# Shaping a minibinder against a Clostridium DUF1540 protein

A leucine sits in a loop of the DUF1540 domain-containing protein from Clostridium, offering a greasy side chain to any partner. What should an 80-residue helical minibinder place around it, and along the neighbouring loops and strands? Every structure and binding effect here is computed by a model, and none is an experimental result.

Target sequence: MPNLMCNVTTCGHNKNSLCCKDGIQVGGSQAFVSETTCCESFIEKTKEFLNSAEEPKAAMPVNCEAVNCVYNELGMCGAESISIAGGPVSSVSKTECNTFVPKF

Starting binder sequence: SPKAEELGMSEAEHRELYERARRVIKKQLEHYGIKTEKELEEHIAKGGEIIIIMYKNLLKYFSEEEVERAFREALEEINQ

Modelled complex:
């Protein structure tokens, strides 16, 4: 179960570079590079999230469609830690798993 | 097994994959504090989306019977 850092500050679940969900889904079934993966759990932050009492978590289950990643274990991420990147973006397609490593 | 043959795997390779699957299931059950079949059912009733996705992904590699057995075995390990 990986530790999770996230710099997608525009995600409604982002709090202090951590995630408030209790599990995420990473997309990119056809990915050969990090940039073609994404965090499918991303939602654009709204005023409702600004007042949220959700607590950030350091680690959580990560389901992952990127079967070409060396850390992919039966659709689950087996890495010790991962980083979701993209910065202040407004769409899922601009997020990525920055820890992705292709098997080739 | 029929599933091992379908995947082009030896029986030994498929057995190793099954044991890895059981370890992954155990870790997720422990994360959500699920210790019994009743608690698993309650988790699913509340949504259980991460566990449901894992179940669906495992069906790519195992029969329904094999996946359900892996869940039971993981729960038994948790309760030992």
């Amino acid at each position: 179960m990986p530790n999770l850092m996230c710099n997608v500050t525009t995600c409604g679940h982002n709090k202090n570079s951590l995630c408030c969900k209790d599990g995420i889904q990473v997309g990119g079934s056809q990915a050969f590079v990090s940039e073609t993966t994404c965090c499918e759990s991303f939602i654009e932050k709204t005023k409702e999230f600004l007042n949220s009492a959700e607590e950030p978590k350091a680690a959580m289950p990560v389901n992952c469609e990127a079967v070409n990643c060396v850390y992919n274990e039966l659709g689950m991420c087996g890495a010790e830690s991962i980083s979701i990147a993209g910065g202040p973006v407004s769409s899922v397609s601009k997020t990525e798993c920055n820890t992705f490593v292709p098997k080739f | 097994s029929p599933k091992a043959e379908e995947l082009g795997m030896s029986e030994a390779e498929h057995r190793e994959l099954y044991e890895r699957a059981r370890r992954v299931i155990k870790k997720q059950l422990e994360h959500y504090g699920i210790k019994t079949e009743k608690e698993l059912e309650e988790h699913i009733a509340k949504g259980g989306e991460i566990i449901i996705i894992m179940y669906k992904n495992l069906l790519k590699y195992f029969s329904e019977e094999e996946v359900e057995r892996a869940f039971r075995e993981a729960l038994e390990e948790i309760n030992q």

The binder initially meets the target with helices 2 and 4. Its Leu17, Leu58 and Tyr61 gather around that leucine, target Leu74, while its Val24 and Gln28 lie against target Met76. Binder His31 and Tyr32 engage target Asp22 and Pro61, and binder Ile50 and Ile53 reach the strand residue Asn63. Each new design is compared with the best so far, the incumbent.

## 1. Y32N

Can a small amide replace the tyrosine at position 32, in helix 2? Y32N scores below the incumbent. Binder Tyr32 hydrogen-bonds to the backbone of target Asp22 and rests against Asp22 and Pro61. The variant cannot be placed reliably, but asparagine is probably too short to do both jobs.

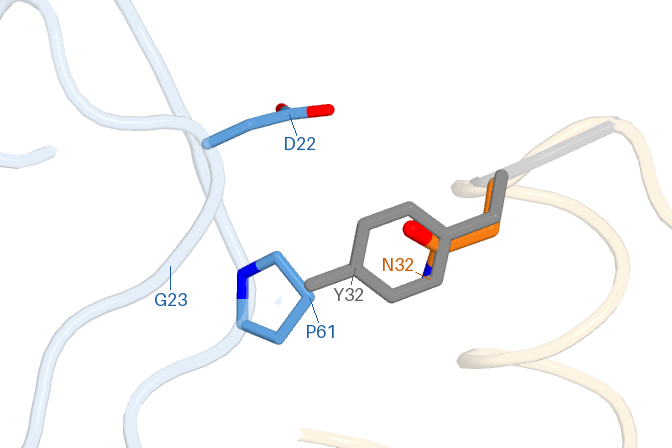
Y32N laid onto the earlier design's pose, with the old side chain gray, the new one orange, and target Asp22, Gly23 and Pro61 blue. Here and below, any dashes link polar atoms that lie close in one sampled model; only those that persist from model to model count as bonds in the text.

## 2. Y32W

What about a larger aromatic ring there? Y32W is predicted to bind worse. No dependable pose emerges, so we can only infer that tryptophan, with its different shape and no hydroxyl, fails to reproduce tyrosine's fit against target Asp22 and Pro61.

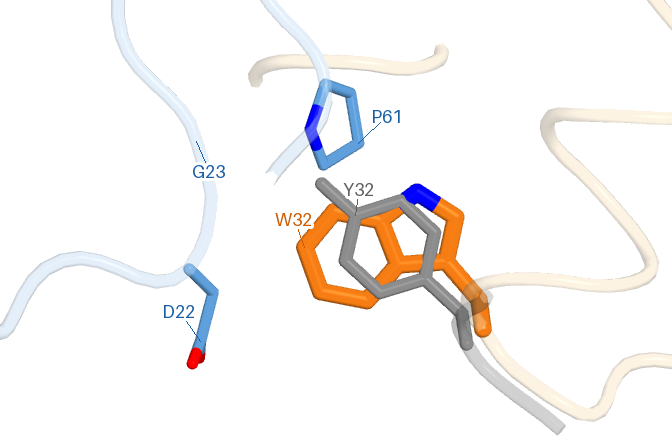
Y32W beside target Asp22, Gly23 and Pro61.

## 3. Y32R

How does a positive charge fare at this position? Y32R is expected to hurt. Arginine could in principle pair with target Asp22, but the model settles on no clear arrangement. Notice that tyrosine's hydrogen bond goes to the aspartate's backbone, so an opposite charge need not replace it.

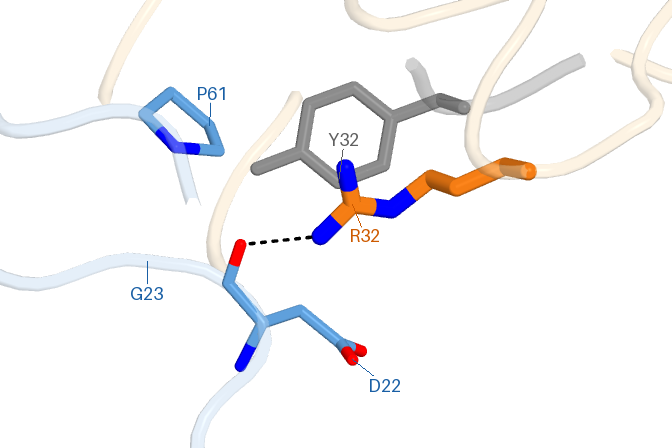
Y32R near target Asp22, Gly23 and Pro61.

## 4. E76K

Does reversing a charge in helix 5 matter? E76K scores about level with the incumbent and is not kept. Neither the binder's glutamate nor its replacement lysine makes a lasting contact with the target, which fits the result.

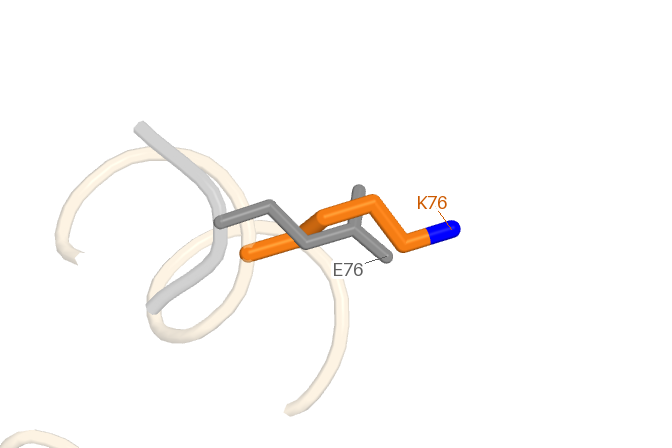
E76K, with no target residue close enough to be drawn.

## 5. Y61H

Suppose binder Tyr61, in helix 4, becomes histidine: what follows? Y61H leaves predicted binding about the same, and tyrosine stays. Its ring leans on target Leu74. The smaller ring may serve similarly, though the variant's placement is too uncertain to tell.

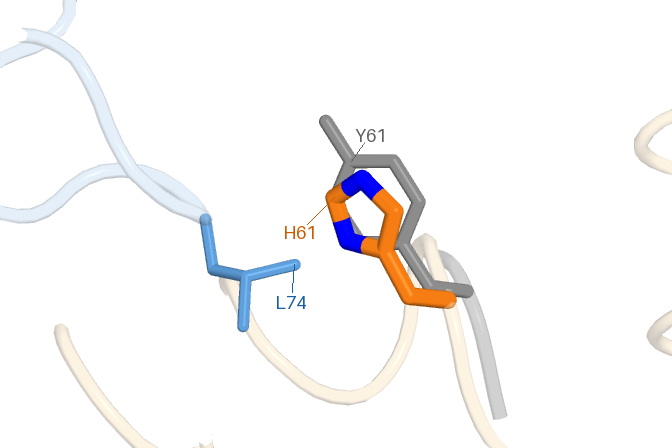
Y61H next to target Leu74.

## 6. A21W

What happens when a small residue in helix 2 becomes tryptophan? A21W scores below the incumbent. Binder Ala21 only grazes target Leu74. Without a trustworthy pose for the variant, a reasonable guess is that there is too little room for an indole ring.

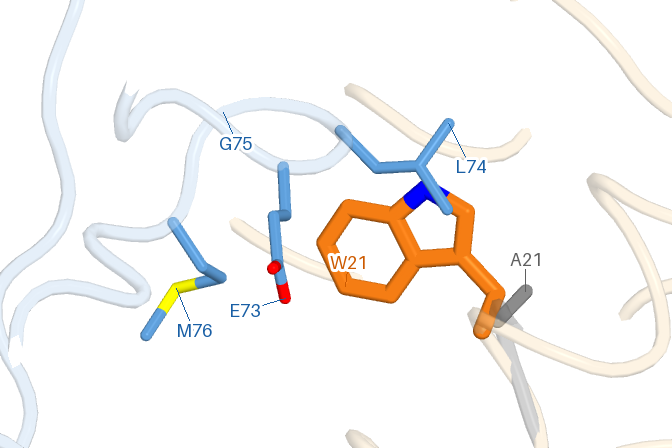
A21W laid onto the earlier design's pose, with target Glu73, Leu74, Gly75 and Met76.

## 7. N57S

Would you shorten binder Asn57, in helix 4, to serine? N57S is predicted to bind worse. The asparagine lightly brushes target Leu74 and Gly75, and the variant's contacts are unresolved. Serine remains polar but may lack the reach to meet that loop.

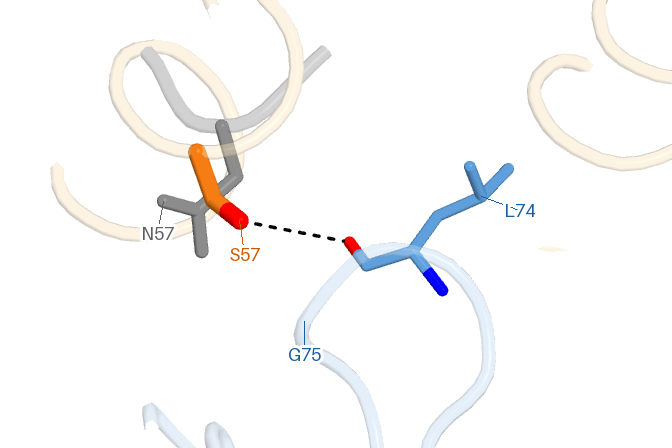
N57S beside target Leu74 and Gly75.

## 8. N57H

And histidine in the same place? N57H also scores below the incumbent, again without a reliable pose. Since a smaller and a larger polar residue both lose, the size and geometry of the amide seem to matter beside target Leu74 and Gly75.

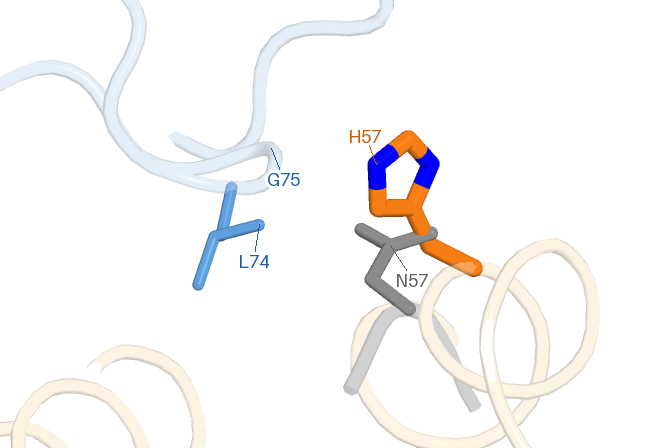
N57H beside target Leu74 and Gly75.

## 9. P2L

What does exchanging proline for leucine in helix 1 do? P2L makes little predicted difference and is set aside. Binder Pro2 has no persistent contact with the target, and the variant's pose is uncertain, so there is no interface effect to point to.

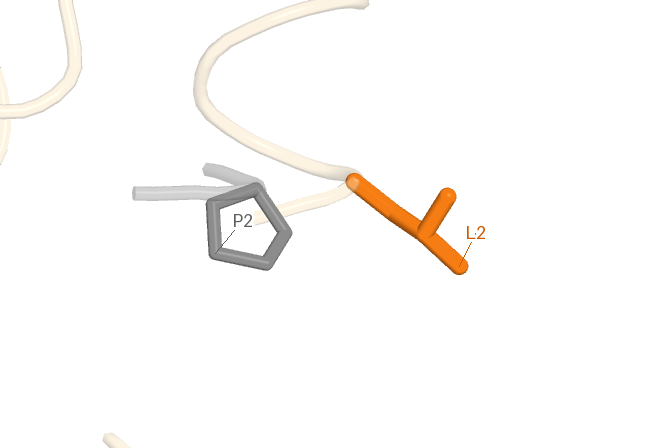
P2L, with no target residue near enough to show.

## 10. A21L

How does leucine, smaller than tryptophan, suit binder position 21? A21L is expected to hurt. Alanine's faint contact with target Leu74 gives way to a complex the model cannot place with confidence. Both larger residues lose, suggesting that space here is tight.

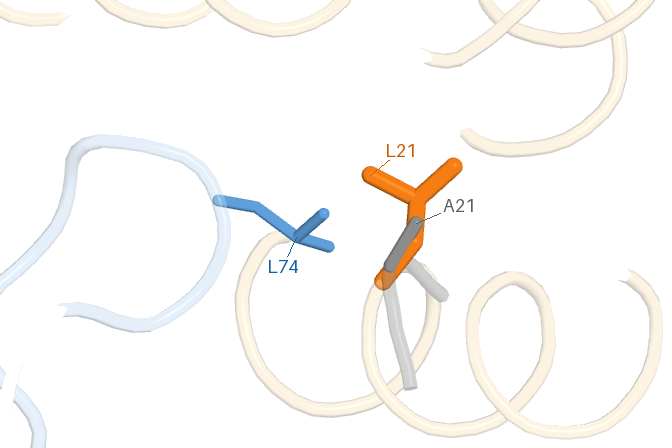
A21L next to target Leu74.

## 11. Y32K

Can flexible lysine stand in for binder Tyr32? Y32K is predicted to bind worse and yields no convincing pose. All four replacements lack the phenol group, so its combination of flat packing and a hydrogen bond to the target Asp22 backbone is probably what counts.

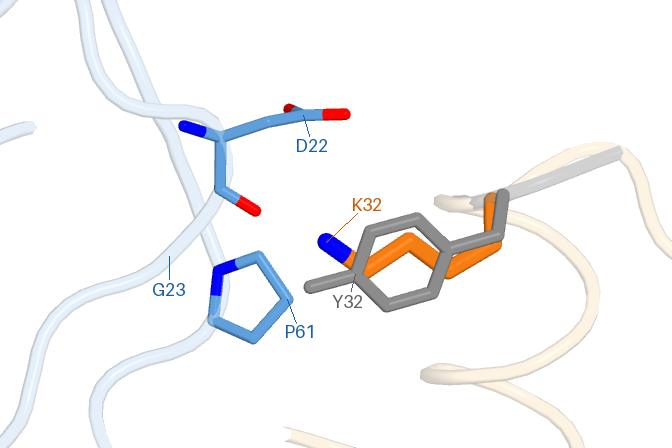
Y32K laid onto the earlier design's pose, with target Asp22, Gly23 and Pro61.

## 12. I53N

What if a hydrophobic residue in helix 4 turns polar? I53N scores above the starting design and becomes the incumbent. Binder Ile53 pressed against target Asn63, whereas Asn53 hydrogen-bonds to target Gln25, and binder Ile50 picks up packing against Asn63. These two target strand residues carry amides, which both donate and accept hydrogen bonds, so another amide plausibly suits them better than a hydrocarbon does.

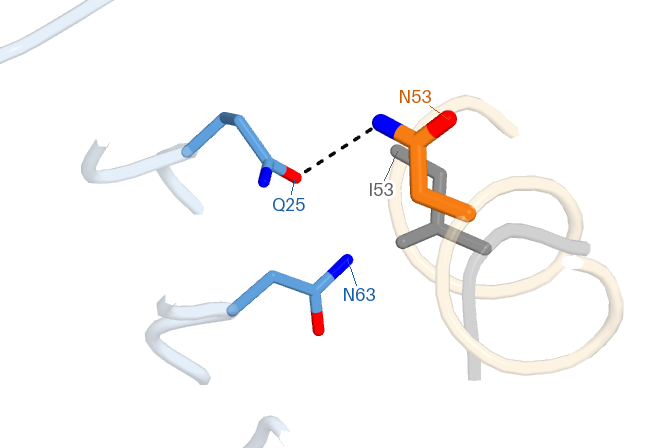
I53N with target Gln25 and Asn63.

## 13. H31Y

Should position 31, in helix 2, hold histidine or tyrosine? H31Y is expected to help, and it is carried forward with I53N. In the incumbent, binder His31 touches target Met1 and Pro61 and hydrogen-bonds to Asp22. Tyrosine trades that bond for one to the backbone of target Ala59 and lies against Met1, Asp22, Met60 and Pro61. Binder Ile50 also gains contact with target Pro61. The longer side chain appears to cover these loops more fully.

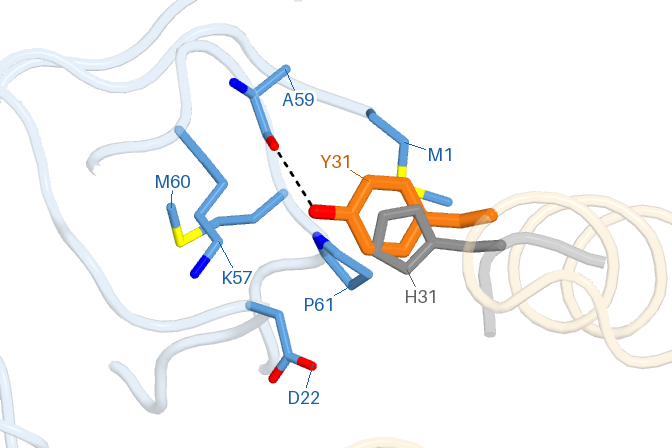
H31Y among target Met1, Asp22, Lys57, Ala59, Met60 and Pro61.

## 14. M54F

What comes of swapping a flexible methionine in helix 4 for phenylalanine? M54F is predicted to bind better and joins the incumbent. Binder Met54 met only target Met76, while Phe54 spans both Leu74 and Met76. Binder Gln28 loses its contact with target Pro61, but laying one broad ring across two hydrophobic side chains apparently outweighs that loss.

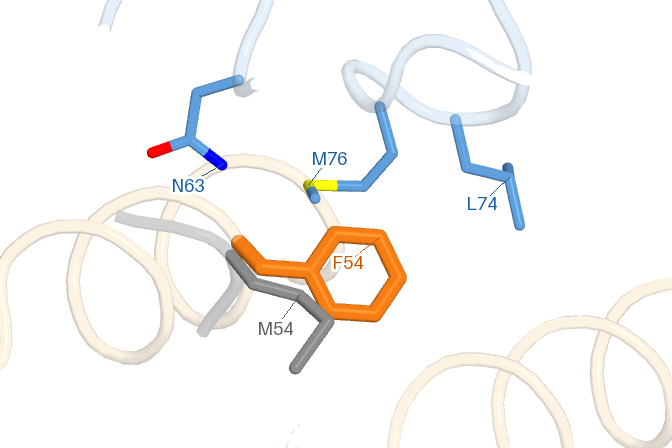
M54F with target Asn63, Leu74 and Met76.

## 15. V24I

Does one extra carbon at binder position 24, in helix 2, register? V24I scores above the incumbent and is kept. Valine and isoleucine both sit against target Met76, so the contacts alone do not explain the gain. Isoleucine may simply fill the space more snugly.

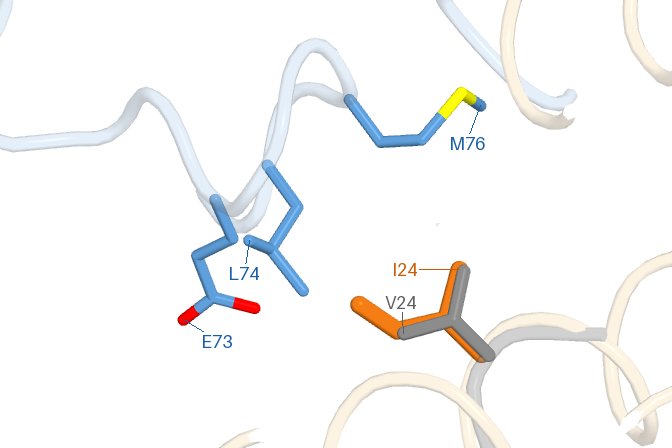
V24I near target Glu73, Leu74 and Met76.

## 16. E49M

How does methionine compare with glutamate at position 49, in helix 4? E49M scores about even with the incumbent and is not adopted. Binder Glu49 skims target Gln25 and Asn63, and methionine skims only Asn63. Elsewhere, binder Ile24 gains contact with target Glu73, and binder Ile50 with target Ile24. Additional contacts, then, need not improve predicted binding.

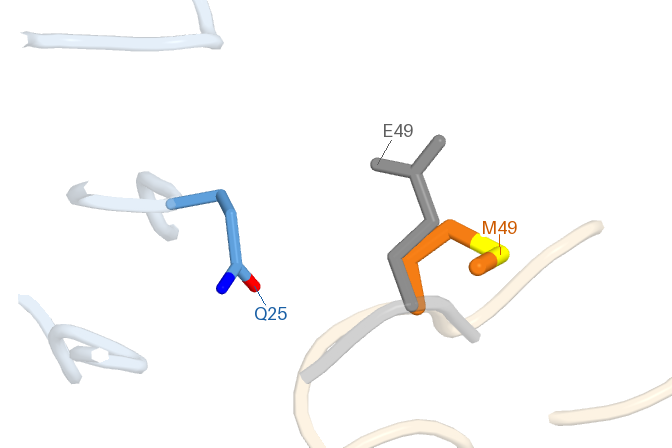
E49M beside target Gln25.

## What does this target want from a binder?

The best design overall carries I53N, H31Y, M54F and V24I. It is predicted to bind far better than the start, and its interface is modelled with confidence.

Final binder sequence: SPKAEELGMSEAEHRELYERARRIIKKQLEYYGIKTEKELEEHIAKGGEIIINFYKNLLKYFSEEEVERAFREALEEINQ

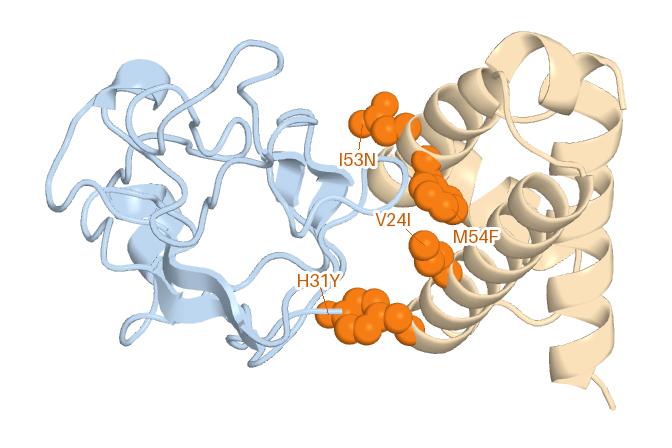
The whole final complex, with the target pale blue, the binder pale orange, and side chains that differ from the start as orange spheres.

Around target Leu74 and Met76, the predictions favor hydrophobic cover. Binder Leu17, Leu58 and Tyr61 surround the leucine, Ile24 meets the methionine, and Phe54 bridges the two. Histidine is tolerated at position 61. Binder Asn57 adds a polar anchor, hydrogen-bonding to the target Leu74 backbone in the final model.

Around target Asp22 and Pro61, they favor tyrosines at binder positions 31 and 32, each combining ring packing with a hydrogen bond to the target backbone. Along the strands, they favor an amide at binder position 53, which in the final model bonds to both target Gln25 and Asn63. Nearby, binder Ile50 rests against target Gly23, Pro61 and Asn63 and makes a backbone hydrogen bond to Asn63.

What should you avoid? The predictions argue against replacing binder Tyr32 with asparagine, tryptophan, arginine or lysine, putting a bulky residue at position 21, or exchanging Asn57 for serine or histidine. The changes tried at binder positions 2, 49 and 76, which have little or no contact with the target, bring no expected benefit.